# Designing a minibinder against bacterial 3-hydroxyacyl-[acyl-carrier-protein] dehydratase FabZ

FabZ target sequence: MDVQLPIEAKDIQKLIPHRYPFLQLDRITAFEPMKTLTAIKNVSINEPQFQGHFPDLPVMPGVLIIEAMAQACGTLAILSEGGRKENEFFFFAGIDEARFKRQVIPGDQLVFEVELLTSRRGIGKFNAVAKVDGQVAVEAIIMCAKRVV

Starting binder sequence: RRIVDIIRDEMVNFKRENPDLSPEDYYAYYLFFIFLIAEAGDNGELSEEEVEFLRELLVDLFVAYLESWLRRQ

Predicted starting complex, target first:
Amino acid sequence: MDVQLPIEAKDIQKLIPHRYPFLQLDRITAFEPMKTLTAIKNVSINEPQFQGHFPDLPVMPGVLIIEAMAQACGTLAILSEGGRKENEFFFFAGIDEARFKRQVIPGDQLVFEVELLTSRRGIGKFNAVAKVDGQVAVEAIIMCAKRVV
Amino acid sequence: RRIVDIIRDEMVNFKRENPDLSPEDYYAYYLFFIFLIAEAGDNGELSEEEVEFLRELLVDLFVAYLESWLRRQ
Repeated sequence: MDVQLPIEAKDIQKLIPHRYPFLQLDRITAFEPMKTLTAIKNVSINEPQFQGHFPDLPVMPGVLIIEAMAQACGTLAILSEGGRKENEFFFFAGIDEARFKRQVIPGDQLVFEVELLTSRRGIGKFNAVAKVDGQVAVEAIIMCAKRVV
Repeated sequence: RRIVDIIRDEMVNFKRENPDLSPEDYYAYYLFFIFLIAEAGDNGELSEEEVEFLRELLVDLFVAYLESWLRRQ
């Protein structure tokens, strides 16, 4: 099964449920089944989190970068299964070894590089990195859990 | 009381006390629990087995919340 790249935001909405309220991924640019995925997010001054974080110093919240990384991990899992099956979802379930190495600000493009490490009993464990200009901004180990809703 | 029991009770109580929160607002607290469990594991306050238990419970509580919320819409 061949996936046509890039996958645009409208088609990412077919893979993960996060449109309500927090779809973070703008585009999927690379995919290797059961192995890796690359996604991007453009950070823009008009995003709602910048109203409060922080009024005179816009900085992308670290927790939202982690959320975006988890969405990329879930997307890797779903695409590796051949697409989203009815009523099955991957939920962000845990994080280990999170490190925040540089601030991310409006005008930056986040590049998410995620790698599947293990998968068993509906739990996927991933290495995840978010980069800006080729430099690591955030890295973490992320777990996602598959559930039927 | 063990730390695992305190966190479990907080998660269960949060779900019980907030049936009418929107999924957006609920998910913000869900993320708080994700980081709380990770921190407690890193600090040695929870064993690996206890971390796995709480993570699975958290997801299952969220699924139950979503199912109930969707039925009331």

Every structure and every verdict on binding here comes from computation, not measurement.

## 1. F62Y+E67L

What does F62Y+E67L, in helix 3, do to the starting binder?

Predicted binding is about the same, so the start remains the incumbent, the best design so far. Tyrosine rests against target Phe91 as phenylalanine did. Binder Leu67 meets target Val149, which the glutamate only grazed, without evident benefit.

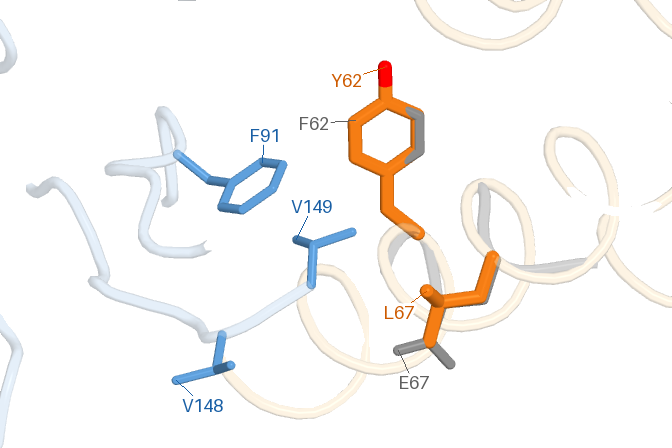
F62Y+E67L is shown with old side chains in gray, new ones in orange, and target Phe91, Val148 and Val149 in blue. These views use one predicted model apiece and draw its polar contacts as dashes; only those that persist from model to model count as bonds in the text.

## 2. I34M+E56D

How does I34M+E56D, spanning helices 2 and 3, fare?

The calculation strongly disfavors it. Binder Ile34 originally lies across target Phe92, Ala93 and Gly94, while Glu56 skims target Arg147. This design cannot be placed reliably, so its contacts offer no explanation.

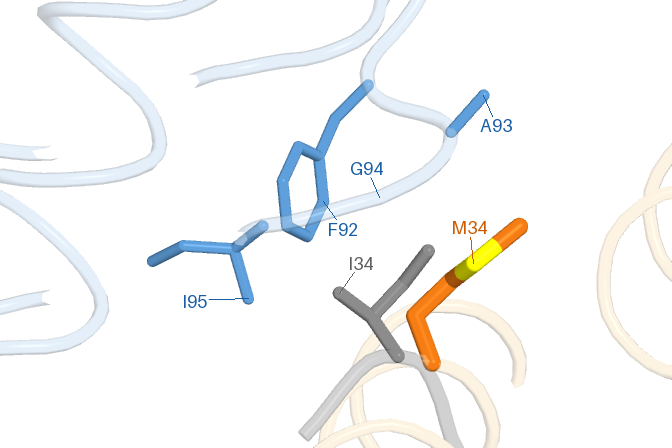
I34M appears beside target Phe92, Ala93, Gly94 and Ile95.

## 3. E24Y+Y27A

What happens when E24Y+Y27A moves a tyrosine along helix 2?

Predicted binding is weaker. Binder Tyr24 keeps the glutamate's contact with target Pro21 and adds Phe22. Binder Ala27 still touches target Phe22 but loses the packing and hydrogen bond with target Glu67, which may outweigh that gain.

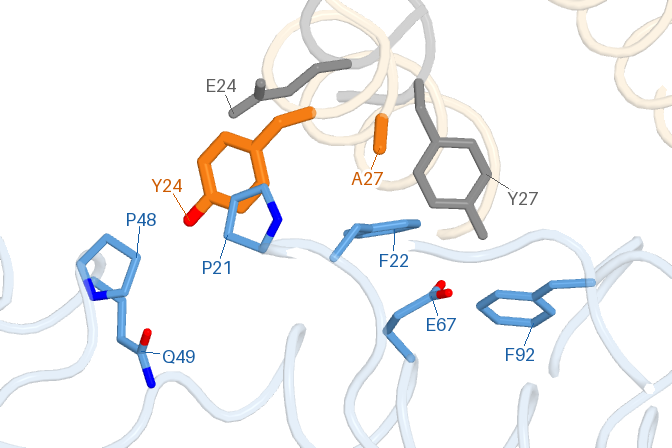
E24Y+Y27A is drawn with target Pro21, Phe22 and Glu67.

## 4. Y27G

What does Y27G do by itself?

It is expected to reduce affinity. Glycine keeps none of the tyrosine's contacts with target Phe22 and Glu67, and may also loosen the helix. Together with the alanine design, this suggests that the tyrosine's reach and hydroxyl group are useful.

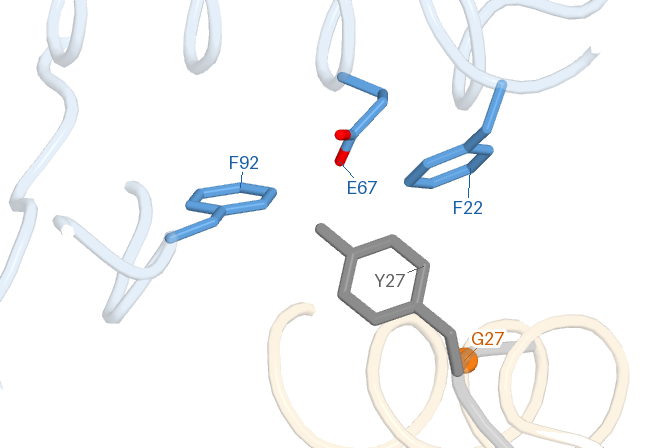
Y27G is shown near target Phe22, Glu67 and Phe92.

## 5. Y30H

How does Y30H, in helix 2, compare with the incumbent?

Predicted binding is stronger, and this design becomes the incumbent. Like tyrosine, histidine hydrogen-bonds to the backbone of target Phe92. Elsewhere, binder Ile34, Arg55 and Glu56 gain contacts with target Ile95, Met143 and Ile123, respectively. The smaller ring may let the helices settle closer.

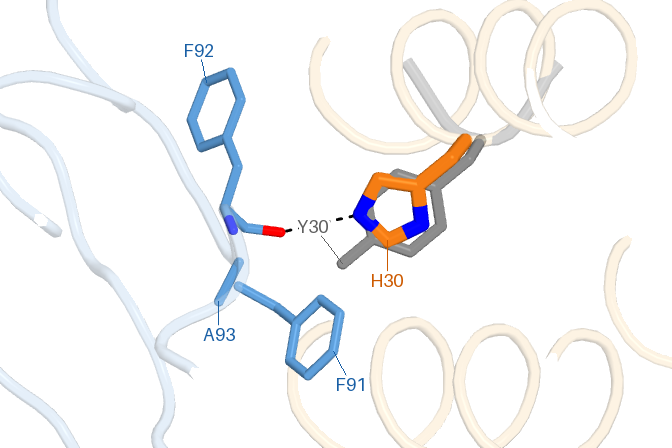
Y30H appears with target Phe91, Phe92 and Ala93.

## 6. D60L

What follows when D60L removes a charge from helix 3?

The edit is predicted to destabilize the complex greatly. Binder Asp60 forms a salt bridge with target Arg147, whereas leucine finds no lasting partner. Losing that pair probably contributes, and binder Arg55 also loses its packing against target Ala93 and Met143.

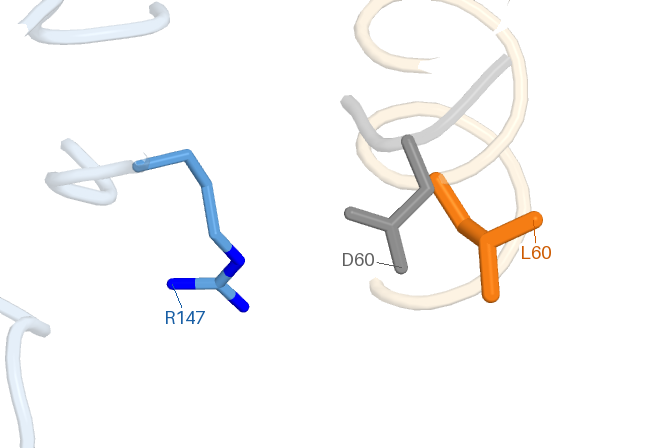
D60L is drawn beside target Arg147.

## 7. I34K+V63W

How does I34K+V63W, in helices 2 and 3, affect the complex?

Predicted binding is far weaker. In the incumbent, Ile34 covers target Phe92 through Ile95, and binder Val63 meets target Phe91, Arg147 and Val149. No dependable arrangement emerges for this design, so buried charge and excess bulk are only possible causes.

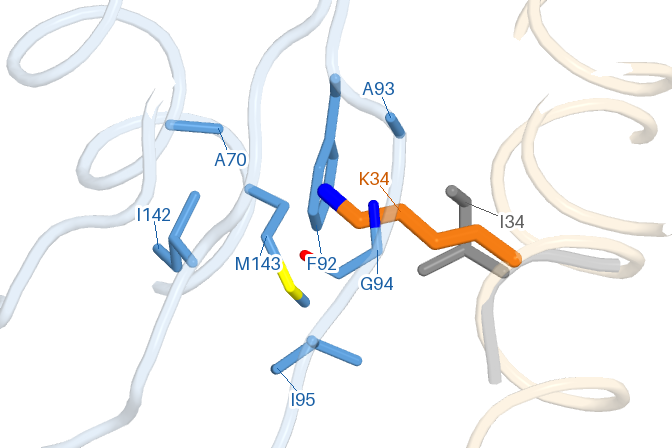
I34K, laid onto the earlier design's pose, is shown with target Phe92 through Ile95 and Met143.

## 8. R55L

What is the effect of R55L in helix 3?

It is expected to reduce affinity sharply. Arginine lies against target Ala93, Gly94 and Met143, hydrogen-bonds to the Ile95 backbone and forms a salt bridge with Asp96. Leucine retains only the Gly94 contact, suggesting that this site needs both length and a charged tip.

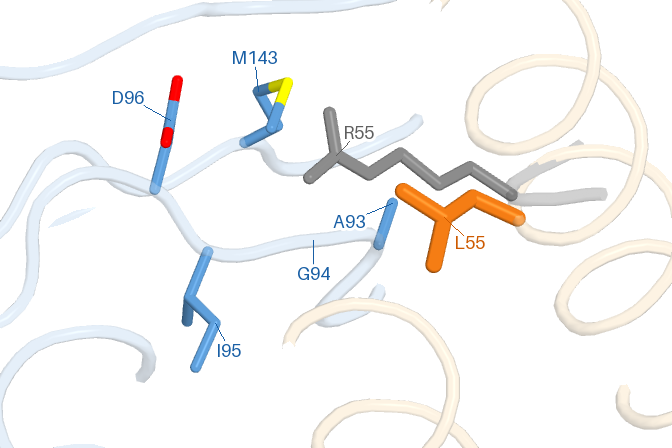
R55L appears with target Ala93, Gly94, Ile95, Asp96 and Met143.

## 9. F35N+V59I

Where does F35N+V59I, in helices 2 and 3, stand against the incumbent?

It is heavily disfavored by the calculation. Binder Phe35 fits against target Val63, Ile66 and Ile95, a hydrophobic patch that the small, polar asparagine hardly reaches. Binder Ile59 keeps valine's partners, but the bridge from binder Asp60 to target Arg147 disappears. Either edit could be responsible.

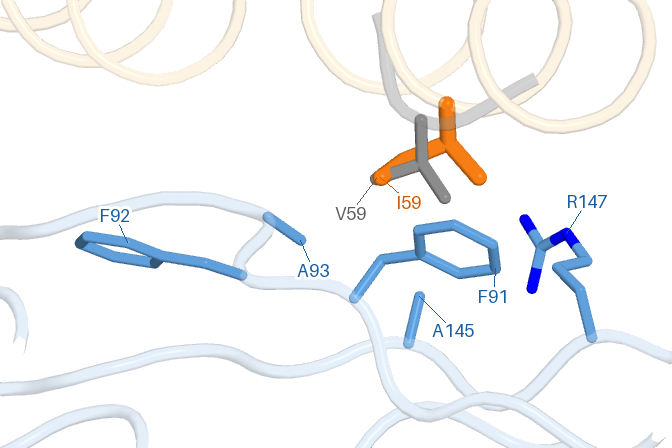
V59I is shown among target Phe91, Ala93, Ala145 and Arg147.

## 10. E24D+A38V

What comes of E24D+A38V, both in helix 2?

Predicted binding is much weaker. The incumbent's Glu24 touches target Pro21 and Phe22, and its Ala38 touches target Ile95. A shorter acid might lose reach and valine might crowd the interface, but the new placement is too uncertain to tell.

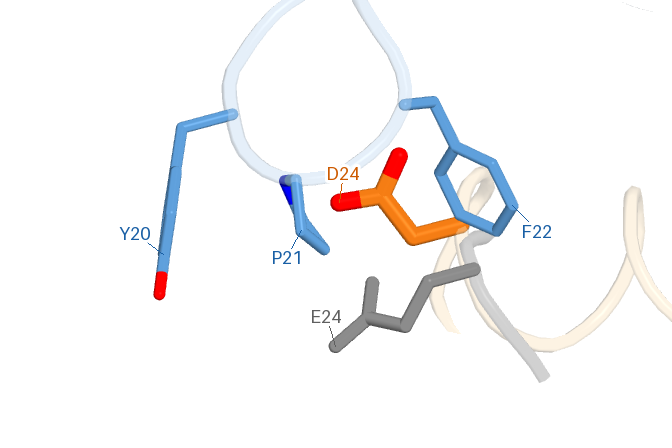
E24D is drawn near target Tyr20, Pro21 and Phe22.

## 11. D60S+L70F

How does the complex respond to D60S+L70F in helix 3?

The pair is predicted to destabilize it. Serine gives up the salt bridge to target Arg147, and phenylalanine loses leucine's faint contact with target Val149. As with D60L, the missing negative charge is a plausible cause, though it is not isolated here.

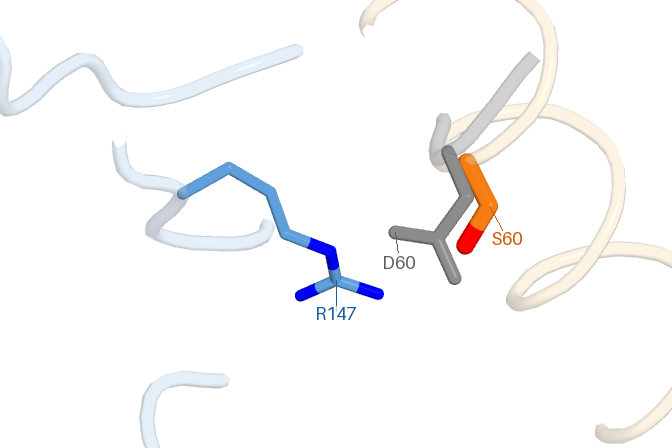
D60S appears beside target Arg147.

## 12. P23Y+V59E

What does P23Y+V59E, in helices 2 and 3, bring?

The calculation disfavors it. Binder Tyr23 reaches target Pro17, where the incumbent's proline has no stable contact. Binder Glu59 stays against target Phe91, Ala93 and Ala145 and turns valine's packing with Arg147 into a salt bridge. However, binder Ile34 and Ala38 both lose target Ile95.

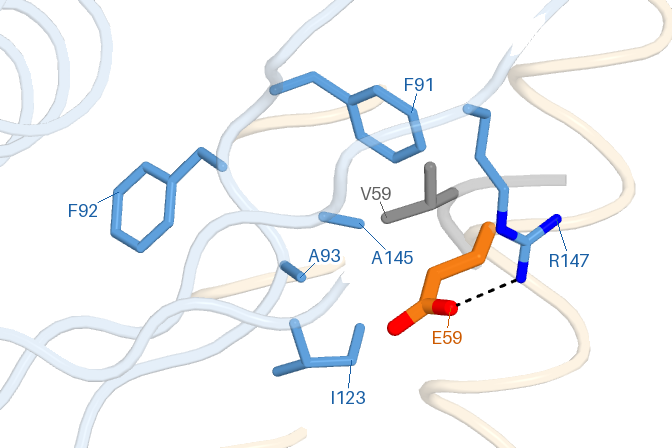
V59E is shown with target Phe91, Ala93, Ala145 and Arg147.

## 13. A38W+V59Y

What happens when A38W+V59Y adds an aromatic ring to each of those helices?

A large reduction in affinity is expected. Binder Ala38 originally faces target Ile95, and binder Val59 nestles among target Phe91, Ala93, Ala145 and Arg147. The rings may be too big for these spaces, although there is no trustworthy model to confirm it.

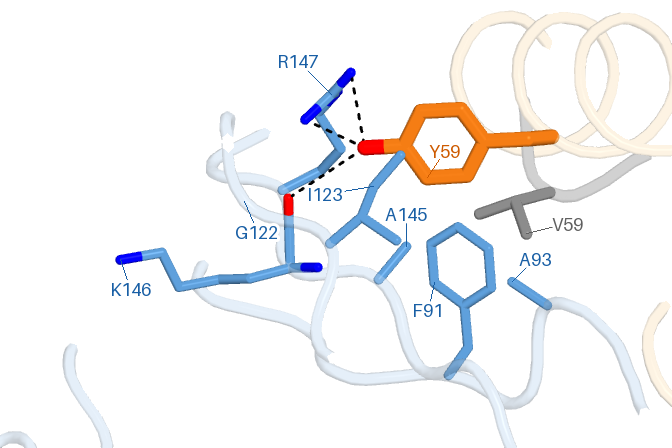
V59Y is drawn among target Phe91, Ala93, Ile123, Ala145 and Arg147.

## 14. V59E

How does V59E fare alone?

Predicted binding is weaker. Glutamate again pairs with target Arg147, while binder Arg55 loses target Ala93 and Met143. Replacing valine with a charge beside nonpolar target Phe91, Ala93 and Ala145 probably costs more in lost hydration than the salt bridge repays.

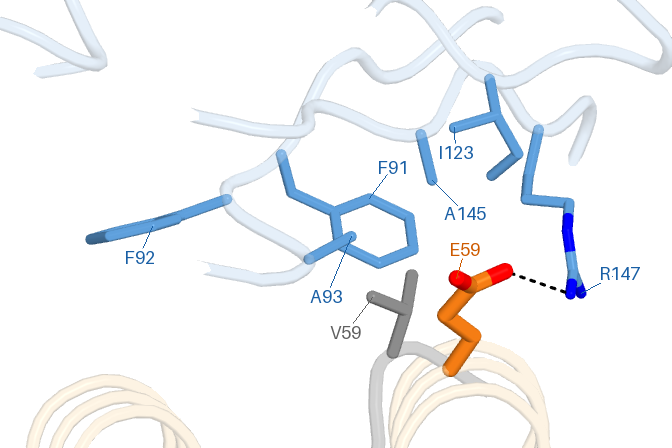
V59E appears alongside target Phe91, Ala93, Ala145 and Arg147.

## 15. A28M+G41K

What results from A28M+G41K in helix 2?

It is expected to enhance affinity greatly and becomes the incumbent, retaining Y30H. Neither original residue holds a target contact. Binder Met28 only brushes target Phe22, but binder Lys41 lies against target Asp96 and forms a salt bridge with it. The close approach of like charges between binder Asp42 and target Asp96 also vanishes, so better charge matching is a likely explanation.

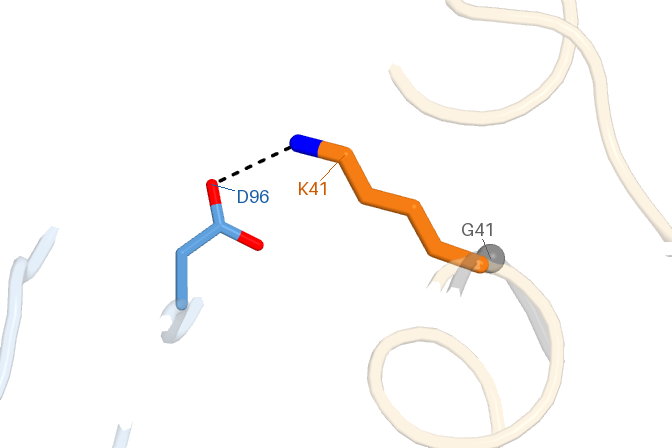
G41K is shown beside target Asp96.

## 16. I34R+F62V

How does I34R+F62V, in helices 2 and 3, compare with this incumbent?

It is predicted to destabilize the complex severely. Binder Arg34 keeps target Phe92 and Ile95 but loses Ala93 and Gly94. It hydrogen-bonds to the Phe92 backbone, while binder His30 no longer does. Binder Val62 lacks phenylalanine's contact with target Phe91, so both edits may contribute.

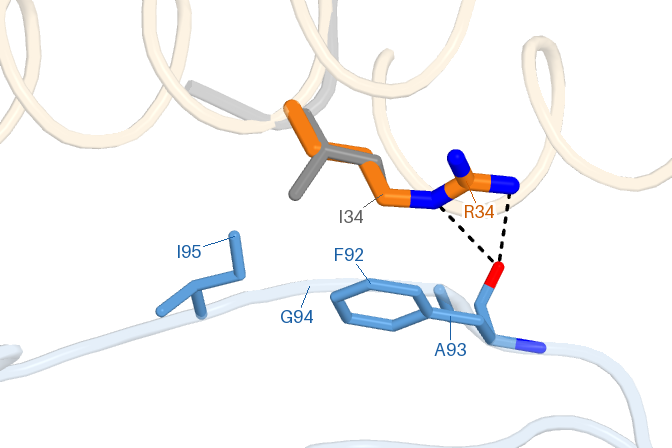
I34R is drawn with target Phe92, Ala93, Gly94 and Ile95.

## 17. M28A+F53Y

What happens when M28A+F53Y restores an alanine in helix 2 and adds a hydroxyl in helix 3?

Predicted binding is essentially unchanged, and the incumbent stays. Alanine gives up methionine's glancing contact with target Phe22, and neither ring at binder position 53 engages the target. Met28 thus seems dispensable, pointing to G41K as the main source of the earlier gain.

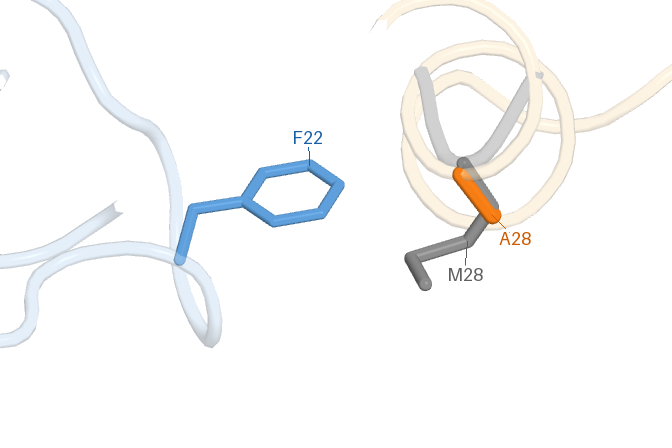
M28A appears near target Phe22.

## 18. L31S+E56R

What is the effect of L31S+E56R, in helices 2 and 3?

The calculation strongly disfavors this design. Serine loses leucine's hydrophobic contacts with target Val63 and Phe92. Binder Arg56 touches target Ile123 as glutamate did, but brings positive charge close to target Arg121 and Arg147. Lost packing and repulsion are both plausible causes.

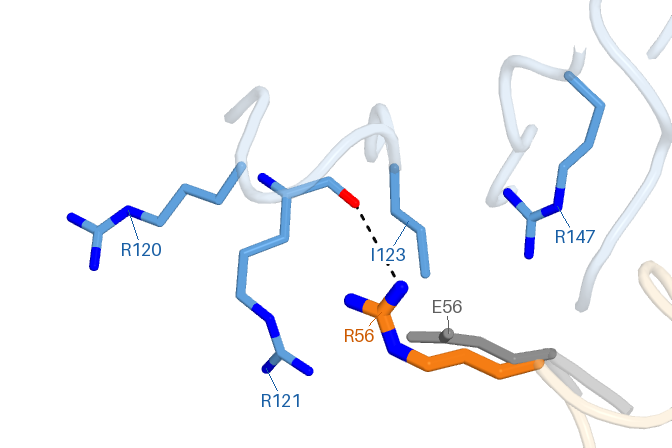
E56R is shown with target Arg120, Arg121, Ile123 and Arg147.

## What FabZ wants from a binder

The best overall is design 15, carrying Y30H+A28M+G41K. Its interface is modelled with confidence, and its predicted binding is far stronger than the start's.

Final binder sequence: RRIVDIIRDEMVNFKRENPDLSPEDYYMYHLFFIFLIAEAKDNGELSEEEVEFLRELLVDLFVAYLESWLRRQ

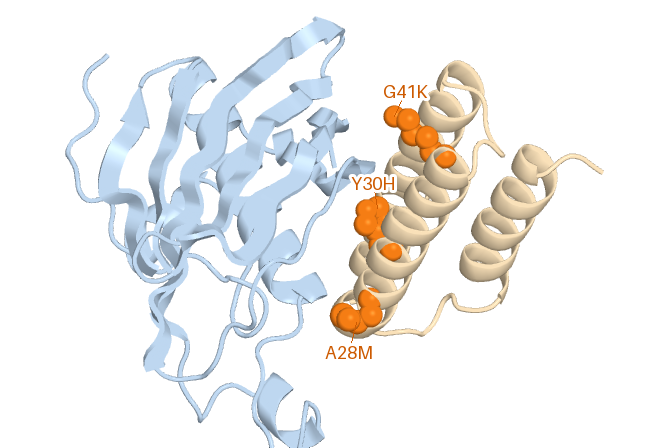
The final complex shows the target in pale blue, the binder in pale orange and the Y30H+A28M+G41K side chains as orange spheres.

The predictions favor a nonpolar face on binder helices 2 and 3. Binder Leu31, Ile34, Phe35 and Ala38 cover target Phe92 through Ile95 and the nearby helical Val63 and Ile66. Binder Val59, Phe62, Val63 and Leu66 gather around target Phe91.

Around that core, they favor matched polar partners: binder Tyr27 for target Glu67, His30 for the target's Phe92 backbone, positive Lys41 and Arg55 for target Asp96, and negative Asp60 for target Arg147.

Single edits argue against stripping the polar contacts from binder positions 27, 55 and 60, or placing an acid at 59. Paired edits warn, less conclusively, against charge at 34, small polar residues at 31 and 35, extra bulk at 38 and 59, and positive charge at 56.